Mutating a minibinder against the universal stress protein UspA

This site on UspA, a universal stress protein from Pseudomonadota, poses a mixed chemical problem. The edge of a β-strand presents backbone groups that need hydrogen-bond partners, while the leucines, valines and proline around it offer nonpolar surface to cover. A binder has to accommodate both within a small area.

Target sequence: MYRHILIATDGSERASKGVQHGLALAGSLQARATVLTVSEPISTGFDDALGWSAVATSLPDFQKAREDAARKVLDAVTVQAQQAGVTPQLLHVADRYAAEAIVDTAEREGCDLIVMASHGRRALGRLLLGSQTSEVLARCGVPVLVIR

Starting binder, 94 residues: SDDDDAASDENAVYLSFRTAQQFREGLAVLRAMLDILQVKKSRAEVEESLEELLEQIEEADRRGELEGETPLVRIRKKGDGWVAELKDAIPRKQ

Modelled complex:
């Protein structure tokens, strides 16, 4: 029935539980799995009184550090996937708000179920799990499984 | 604001859906999740609960009203759709 599951993660321990269960679910349903991590835009507006954050975020070393962090998240997923006996596609989307990226990726990849954790890291996951989860539920045309 | 977040629900796994057909297809997801979470109910109890809920939802879908509850699953309205919530693993007496 379900053929392609999108699993969203921010790399937090709560999201790791969602990944574990989402991969086990994909194995149980014999569905393809795609694991997505999203790096949200860094605020360059009113939160940065001195403008240093905007300068730092434009530097090549900053962008590489963000990419390396996302890679570490997805490397940990590979370990979980091996334990579940599933080989997921691994995707990183940068500079997008999580809800938009999740919905757009589900459409682009033809996913028919989305799996998310209800809580994540404060810097990334608070918007993802709180308002971002609600936004995904409101915008997405496929079922969303939320794991807490 | 009206916040239905997990702060009030210690052990919540839930599945959103917008149509009775999505729920019908989602029964496989709910069944698999009950196994994965090691819910302490027999397979027969799980299957009976999900089948009963499906019957309730298919009847309610004819009226455009998706509501239902069994010992294992509760349906709640959420925005423009519904949410099937897996209940606490605490056993319910029958």
């Amino acid at each position: 029935m379900y053929r392609h599951i999108l699993i969203a993660t921010d790399g937090s321990e709560r999201a790791s539980k969602g990944v574990q269960h989402g991969l086990a679910l994909a194995g149980s349903l014999q569905a393809r799995a795609t694991v997505l991590t999203v790096s949200e835009p860094i605020s360059t507006g009113f939160d940065d009184a001195l403008g240093w954050s905007a300068v730092a975020t434009s530097l090549p070393d900053f962008q590489k550090a963000r990419e390396d962090a996302a890679r570490k998240v997805l490397d940990a997923v590979t370990v979980q996937a091996q334990q579940a006996g599933v080989t997921p596609q691994l995707l990183h989307v940068a500079d997008r708000y999580a809800a938009e990226a999740i919905v757009d990726t589900a459409e682009r990849e033809g996913c028919d179920l989305i799996v998310m954790a209800s809580h994540g890291r404060r810097a990334l996951g608070r918007l993802l799990l709180g308002s971002q989860t609600s936004e995904v539920l409101a915008r997405c045309g496929v079922p969303v499984l939320v794991i807490r | 604001s009206d916040d239905d977040d997990a702060a009030s629900d210690e052990n919540a796994v839930y599945l959103s859906f917008r149509t009775a057909q999505q729920f019908r297809e989602g029964l496989a997801v709910l069944r698999a999740m009950l196994d994965i979470l090691q819910v302490k109910k027999s397979r027969a109890e799980v299957e009976e609960s999900l089948e009963e809920l499906l019957e309730q939802i298919e009847e309610a879908d004819r009226r455009g009203e998706l509501e239902g509850e069994t010992p294992l699953v509760r349906i709640r309205k959420k925005g423009d759709g519904w949410v099937a919530e897996l209940k606490d693993a605490i056993p319910r007496k029958q």

All complexes described here are models, and the binding outcomes drawn from them are predictions, not measurements.

Initially, the binder's first strand pairs with the target's last, through backbone hydrogen bonds from binder Tyr14 and Ser16 to target Val146 and Val144. The binder's second helix lies across target His21, Ala24, Leu25 and Leu145. Each round mutates the reference, meaning the best binder so far, and is compared with it.

Round 1. Q22R/I36A alters two positions in the binder's second helix. Gln22 hydrogen-bonds to the backbone of target Gly141 and rests on Pro143, while Ile36 covers target His21, Ala24 and Leu25. With Q22R/I36A, the binder is expected to bind far less tightly. No reliable complex emerges. Arginine may be too long to reproduce the glutamine's hydrogen bond, and alanine offers much less nonpolar surface, but their effects cannot be separated. The starting design remains the reference.

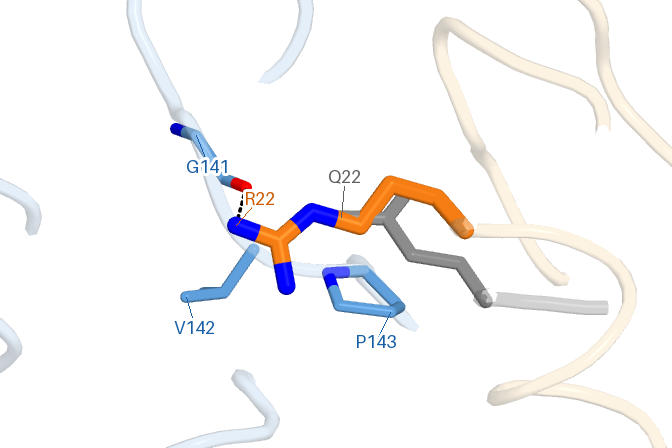
Q22R near target Gly141, Val142 and Pro143, with the old side chain in gray, the new one in orange and target residues in blue. The close-ups each come from a single predicted structure, whose polar contacts are dashed; the discussion ignores those that don't recur across predictions.

Round 2. Y14E replaces a tyrosine in the binder's first strand that pairs with the backbone of target Val146 and lies against Val146 and Arg148. Our model suggests that Y14E severely hinders recognition of the target. The variant has no dependable placement. A possible attraction to target Arg148 apparently cannot compensate for exchanging a broad aromatic ring for a charge beside valine. The mutation is dropped.

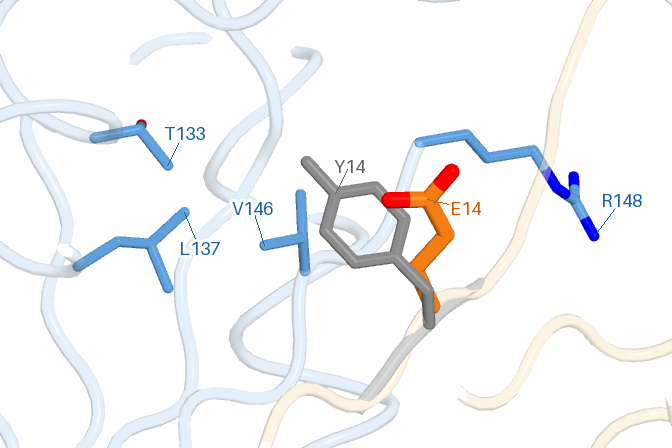
Y14E with target Thr133, Leu137, Val146 and Arg148.

Round 3. E10Y/T70N changes a loop glutamate and a threonine in the binder's second strand, neither of which touches the target consistently. Predicted binding with E10Y/T70N improves. The new residues also lack stable contacts, so the interface does not explain the gain, and neither mutation can be credited alone. Both are carried forward in the new reference.

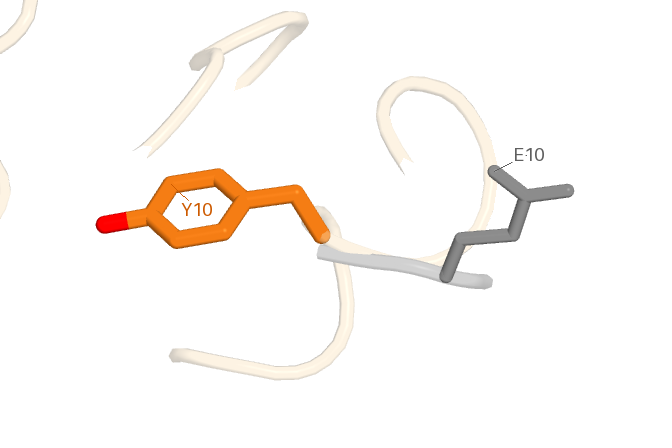
E10Y, with no target residue near enough to draw.

Round 4. Y14E is now made in the new reference, where binder Tyr14 both hydrogen-bonds to the backbone of target Val146 and packs against that residue. This variant is predicted to bind the target worse. Glu14 preserves the backbone bond but loses the packing, while binder Val13 and Ile36 gain contacts with target Leu145 and His21, respectively. Strand pairing alone seems insufficient without a side chain that covers the valine. Tyr14 stays.

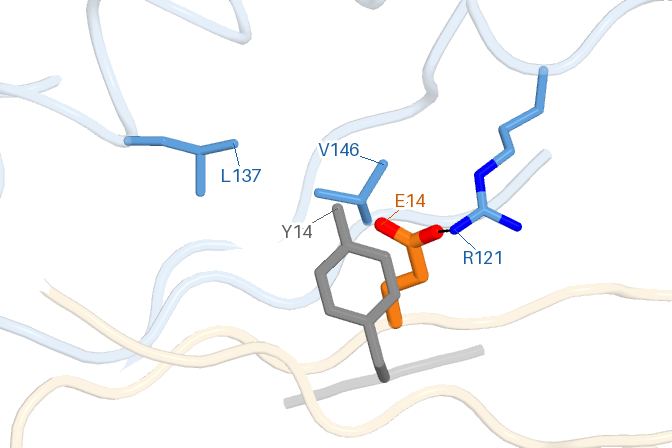
Y14E with target Arg121, Leu137 and Val146.

Round 5. Q22F substitutes an aromatic ring for the binder's helical glutamine, which bonds to the backbone of target Gly141 and contacts Pro143. The predicted effect of Q22F on binding is strongly unfavorable. The model finds no convincing arrangement of the two chains. Phenylalanine can stack on proline in principle, but it is bulkier and has no side-chain hydrogen-bond donor, so the position probably needs the size and polarity of an amide. Gln22 is retained.

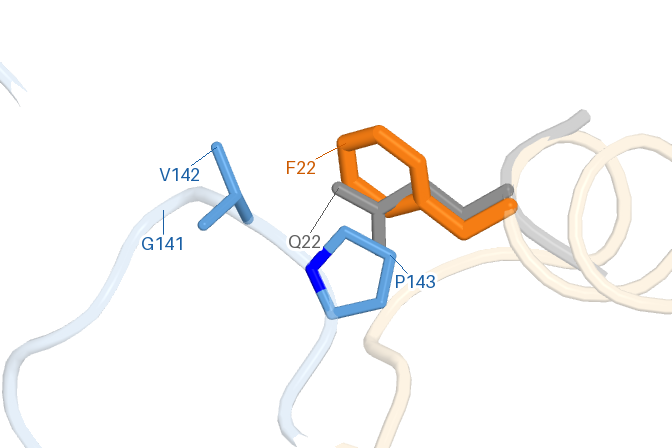
Q22F with target Gly141, Val142 and Pro143.

Round 6. I75V removes one methyl group from a residue in the binder's third strand that has no persistent target contact. In the modeled complex, I75V is an affinity-enhancing change. Val75 does not engage the target either, but binder Leu15 now reaches target Pro143, and binder Ile36 reaches target His21. A small adjustment within the binder may seat its strand and helix better. I75V joins the reference.

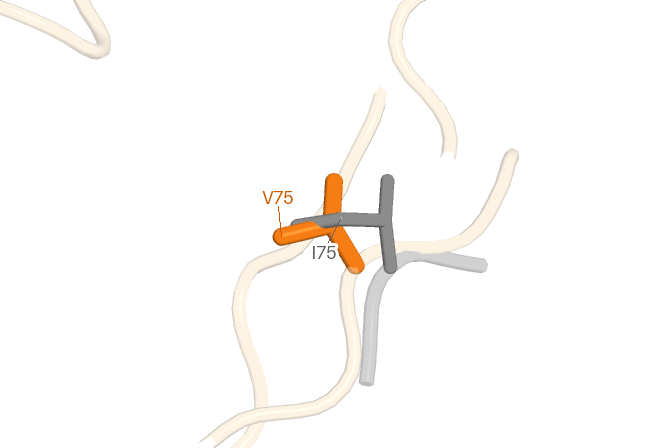
I75V, with no target residue within drawing range.

Round 7. Y10T shortens the binder's loop tyrosine, which in the current reference lies against target Leu127. With Y10T, the binder is expected to bind about as tightly. Thr10 gives up that contact and only grazes target Ser118. The packing on Leu127 thus appears dispensable, and the gain in round 3 may not depend on an aromatic ring here. The reference keeps Tyr10.

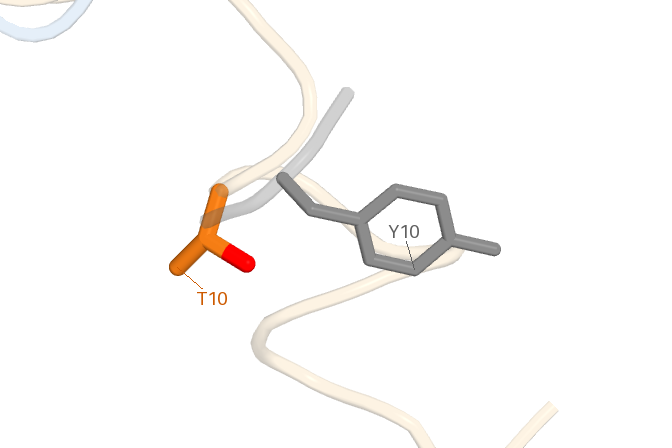
Y10T, shown without target residues because none is close enough.

Round 8. L15V shortens a leucine in the binder's first strand that spans target Pro143 and Leu145. Our model suggests that L15V greatly hinders recognition of the target. Val15 still touches Leu145 but not Pro143, and binder Ala12 gains a backbone hydrogen bond to target Arg148. Valine is nonpolar and suits strands, so the likely fault is its shape: it branches at the β-carbon, next to the backbone, whereas leucine carries its bulk farther out. Leu15 stays.

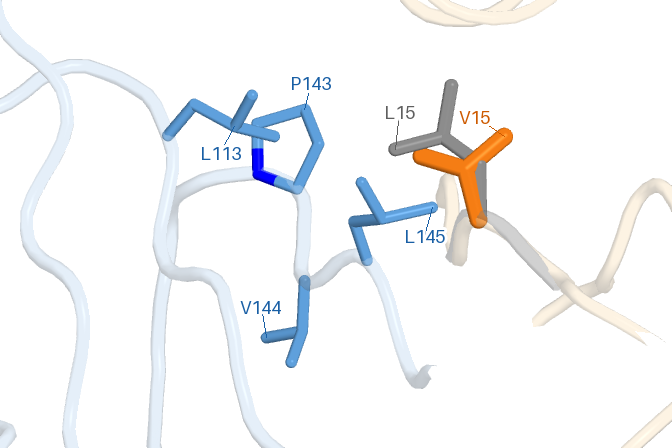
L15V with target Leu113, Pro143, Val144 and Leu145.

Round 9. D88P places proline in a binder loop, at an aspartate with no lasting target contact. Predicted binding with D88P worsens. Pro88 makes no steady contact either. Binder Ala12 gains the backbone bond to target Arg148, but binder Leu15 leaves target Pro143 and binder Ser16 loses one hydrogen bond to the backbone of target Val144. Proline's restricted backbone may indirectly disturb the paired strand. The mutation is not kept.

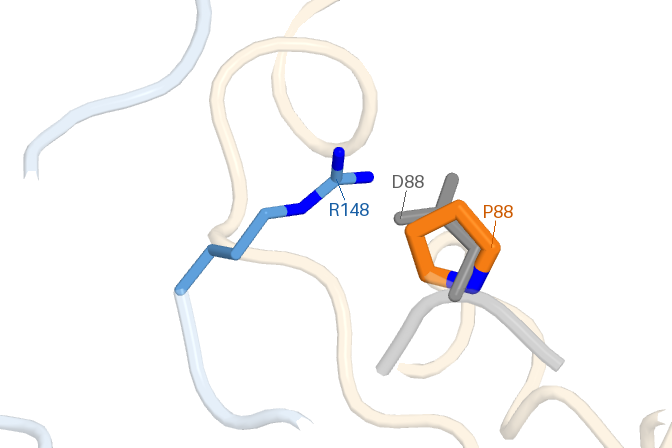
D88P with target Arg148.

Round 10. N11L/Y14D combines a loop mutation with a strand mutation. Binder Asn11 only brushes target Arg148, whereas Tyr14 now covers target Leu137 and Val146 and keeps its backbone bond to the latter. The variant is predicted to bind the target worse. The binder shifts, with Leu11 meeting target His21 and Asp14 retaining only the backbone bond. Binder Ala12 and Val13 gain contacts, while Leu15, Ser16 and Ile36 each lose one. Lost packing at position 14 would fit round 4, although N11L may contribute. Neither mutation is adopted.

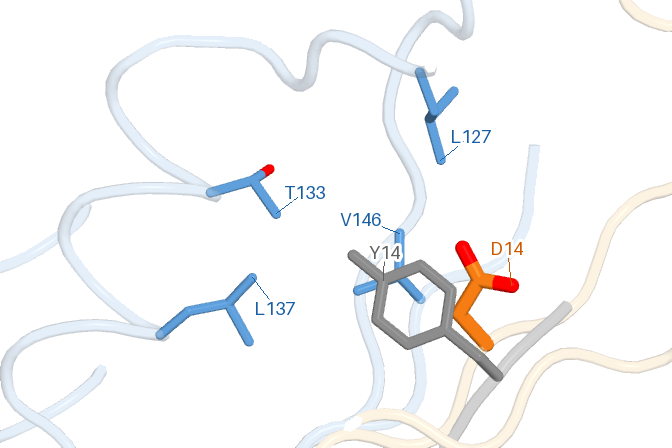
Y14D with target Leu127, Thr133, Leu137 and Val146.

Round 11. N70R puts a long, positive side chain in the binder's second strand, where Asn70 has no regular target contact. The computed effect on binding is strongly unfavorable. Arg70 hydrogen-bonds to the backbone of target Leu137 and Cys140, and the binder moves, bringing its Tyr10 against target Lys17, Ile147 and Arg148. Binder Arg18 already bonds to the backbone of Leu137 in the reference, so a second arginine may crowd that region and favor a poorer placement. Asn70 is retained.

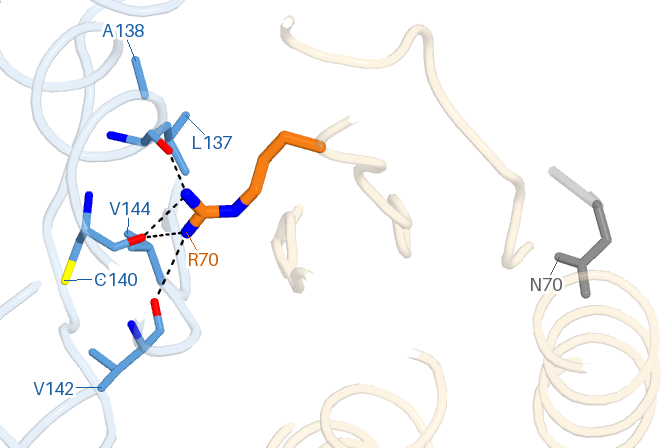
N70R with target Leu137, Ala138, Cys140, Val142 and Val144.

Round 12. Y14N puts a small neutral amide in place of the binder tyrosine that pairs with target Val146 and covers it and Leu137. Y14N is predicted to be a strongly affinity-reducing change. No trustworthy complex is obtained. Because asparagine is uncharged, the earlier losses at this position are unlikely to reflect negative charge alone; the missing ring is a more consistent explanation. The reference is unchanged.

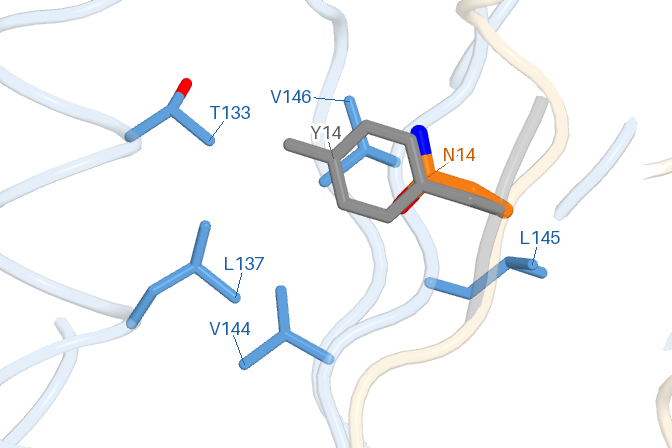
Y14N overlaid on the reference complex, with target Thr133, Leu137, Val144, Leu145 and Val146.

Round 13. L15I/R18W changes binder Leu15, which rests on target Pro143 and Leu145, and the binder's loop residue Arg18, which hydrogen-bonds to the backbone of target Leu137 and Ala138. With L15I/R18W, the binder is expected to bind less tightly. Ile15 keeps both contacts, while Trp18 trades the hydrogen bonds for packing on target Val142. Binder Gln22 loses target Gly141 and Pro143, and binder Ala12 gains its bond to target Arg148. This round cannot apportion the loss between the mutations, and both are set aside.

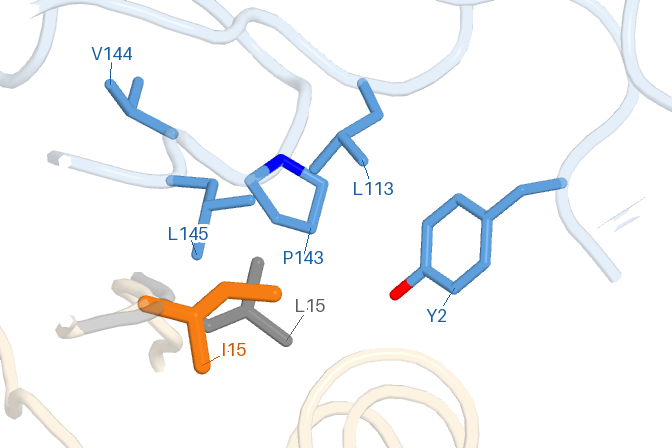
L15I with target Tyr2, Leu113, Pro143, Val144 and Leu145.

Round 14. Y14W/L15V alters neighbors in the binder's first strand: Tyr14, which contacts target Leu137 and Val146, and Leu15, which contacts target Pro143 and Leu145. Our model suggests that the pair severely hinders recognition of the target. The binder repositions. Trp14 retains the tyrosine's packing and backbone bond and adds target Leu129, but Val15 again misses Pro143. L15V alone carries a large predicted penalty, so tryptophan fails to rescue it but is not itself shown to be harmful. Neither mutation is kept.

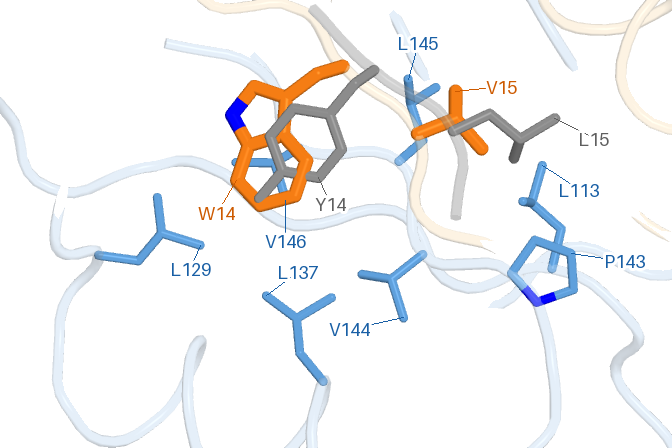
Y14W/L15V with target Leu113, Leu129, Leu137 and Pro143 through Val146.

Round 15. L15I, made alone, exchanges the binder leucine lying on target Pro143 and Leu145 for its isomer. Predicted binding with L15I worsens sharply. Ile15 touches the same two residues, and binder Ala12 gains the bond to target Arg148, so the contacts do not explain the loss. Isoleucine shares valine's β-branching, which again suggests a poor fit of shape. The milder outcome in round 13 implies that R18W partly offsets L15I. Leu15 remains.

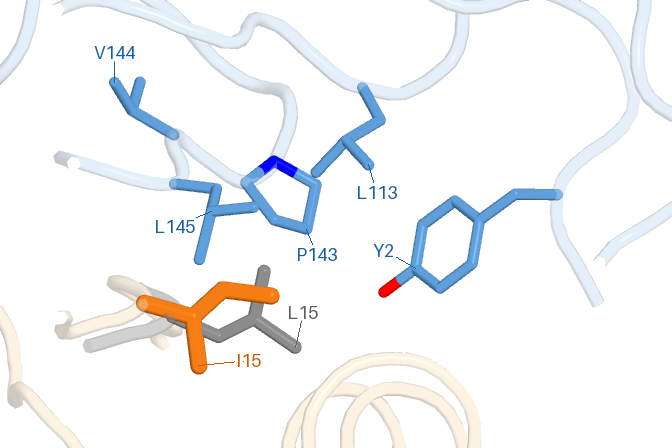
L15I with target Tyr2, Leu113, Pro143, Val144 and Leu145.

Round 16. I36N introduces a polar amide in the binder's second helix, where isoleucine covers target His21, Ala24 and Leu25. The variant is predicted to bind the target much worse, and the model cannot place it with confidence. Asparagine is a poor match for alanine and leucine and is less favorable in helices. A need for nonpolar bulk here would also fit round 1, which includes I36A. Ile36 stays.

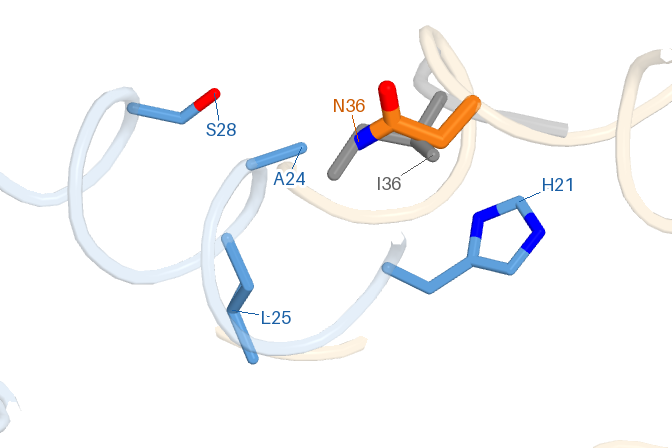
I36N with target His21, Ala24, Leu25 and Ser28.

Round 17. Y10D/Y14L replaces two binder tyrosines, the first lying on target Leu127 and the second on target Leu137 and Val146. The predicted effect on binding is unfavorable. The binder shifts, and Asp10 forms a salt bridge with target Arg122. Leu14 keeps the backbone bond and packing at Val146 but no longer reaches Leu137, and binder Leu15 loses target Pro143. Leucine may be too small to replace the ring, though Y10D could also be responsible. The reference stands.

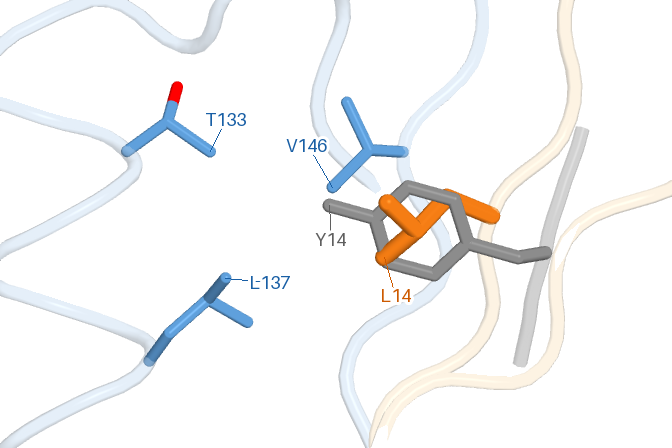
Y14L with target Thr133, Leu137 and Val146.

The best design overall is the reference established in round 6, carrying E10Y/T70N/I75V. It is predicted to bind far better than the starting design, and its interface is modeled with confidence.

Final binder: SDDDDAASDYNAVYLSFRTAQQFREGLAVLRAMLDILQVKKSRAEVEESLEELLEQIEEADRRGELEGENPLVRVRKKGDGWVAELKDAIPRKQ

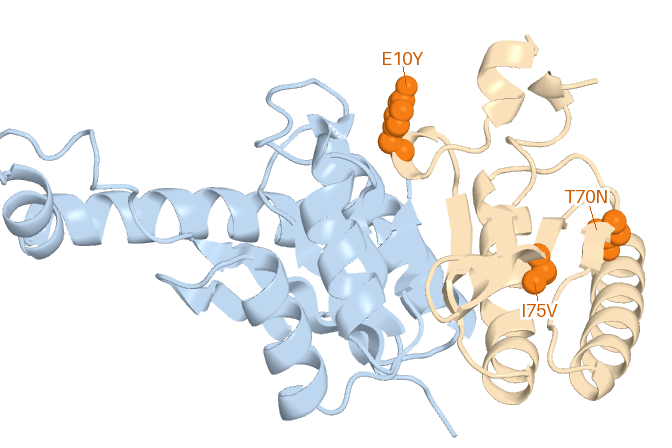
The final complex, with the target in pale blue, the binder in pale orange and the side chains changed by E10Y/T70N/I75V as orange spheres.

The predictions favor a binder that pairs with the target's strand at Val144 and Val146, through binder positions 16 and 14, and covers the nonpolar surface on both sides. Position 14 favors a large aromatic side chain over target Leu137 and Val146, with tyrosine the best supported. Position 15 favors leucine over target Pro143 and Leu145. Along the helix, binder Ile36 supplies nonpolar bulk against target His21, Ala24 and Leu25. Binder Val29, Met33 and Leu37 extend that hydrophobic face but are not varied here.

At the polar edge, the models favor glutamine at binder position 22 for the backbone of target Gly141. Binder Arg18 bonds to the backbone of target Leu137 and Ala138, although no single mutation tests its importance. Binder position 10 accepts either tyrosine or threonine.

The predictions argue against small polar or acidic residues at binder position 14, β-branched residues at 15, phenylalanine at 22, asparagine at 36, arginine at 70 and proline at 88. Added hydrogen bonds or salt bridges do not by themselves signal better predicted binding. Both predicted gains come from positions with no steady target contact when mutated, which favors preserving the core interface while adjusting the scaffold around it.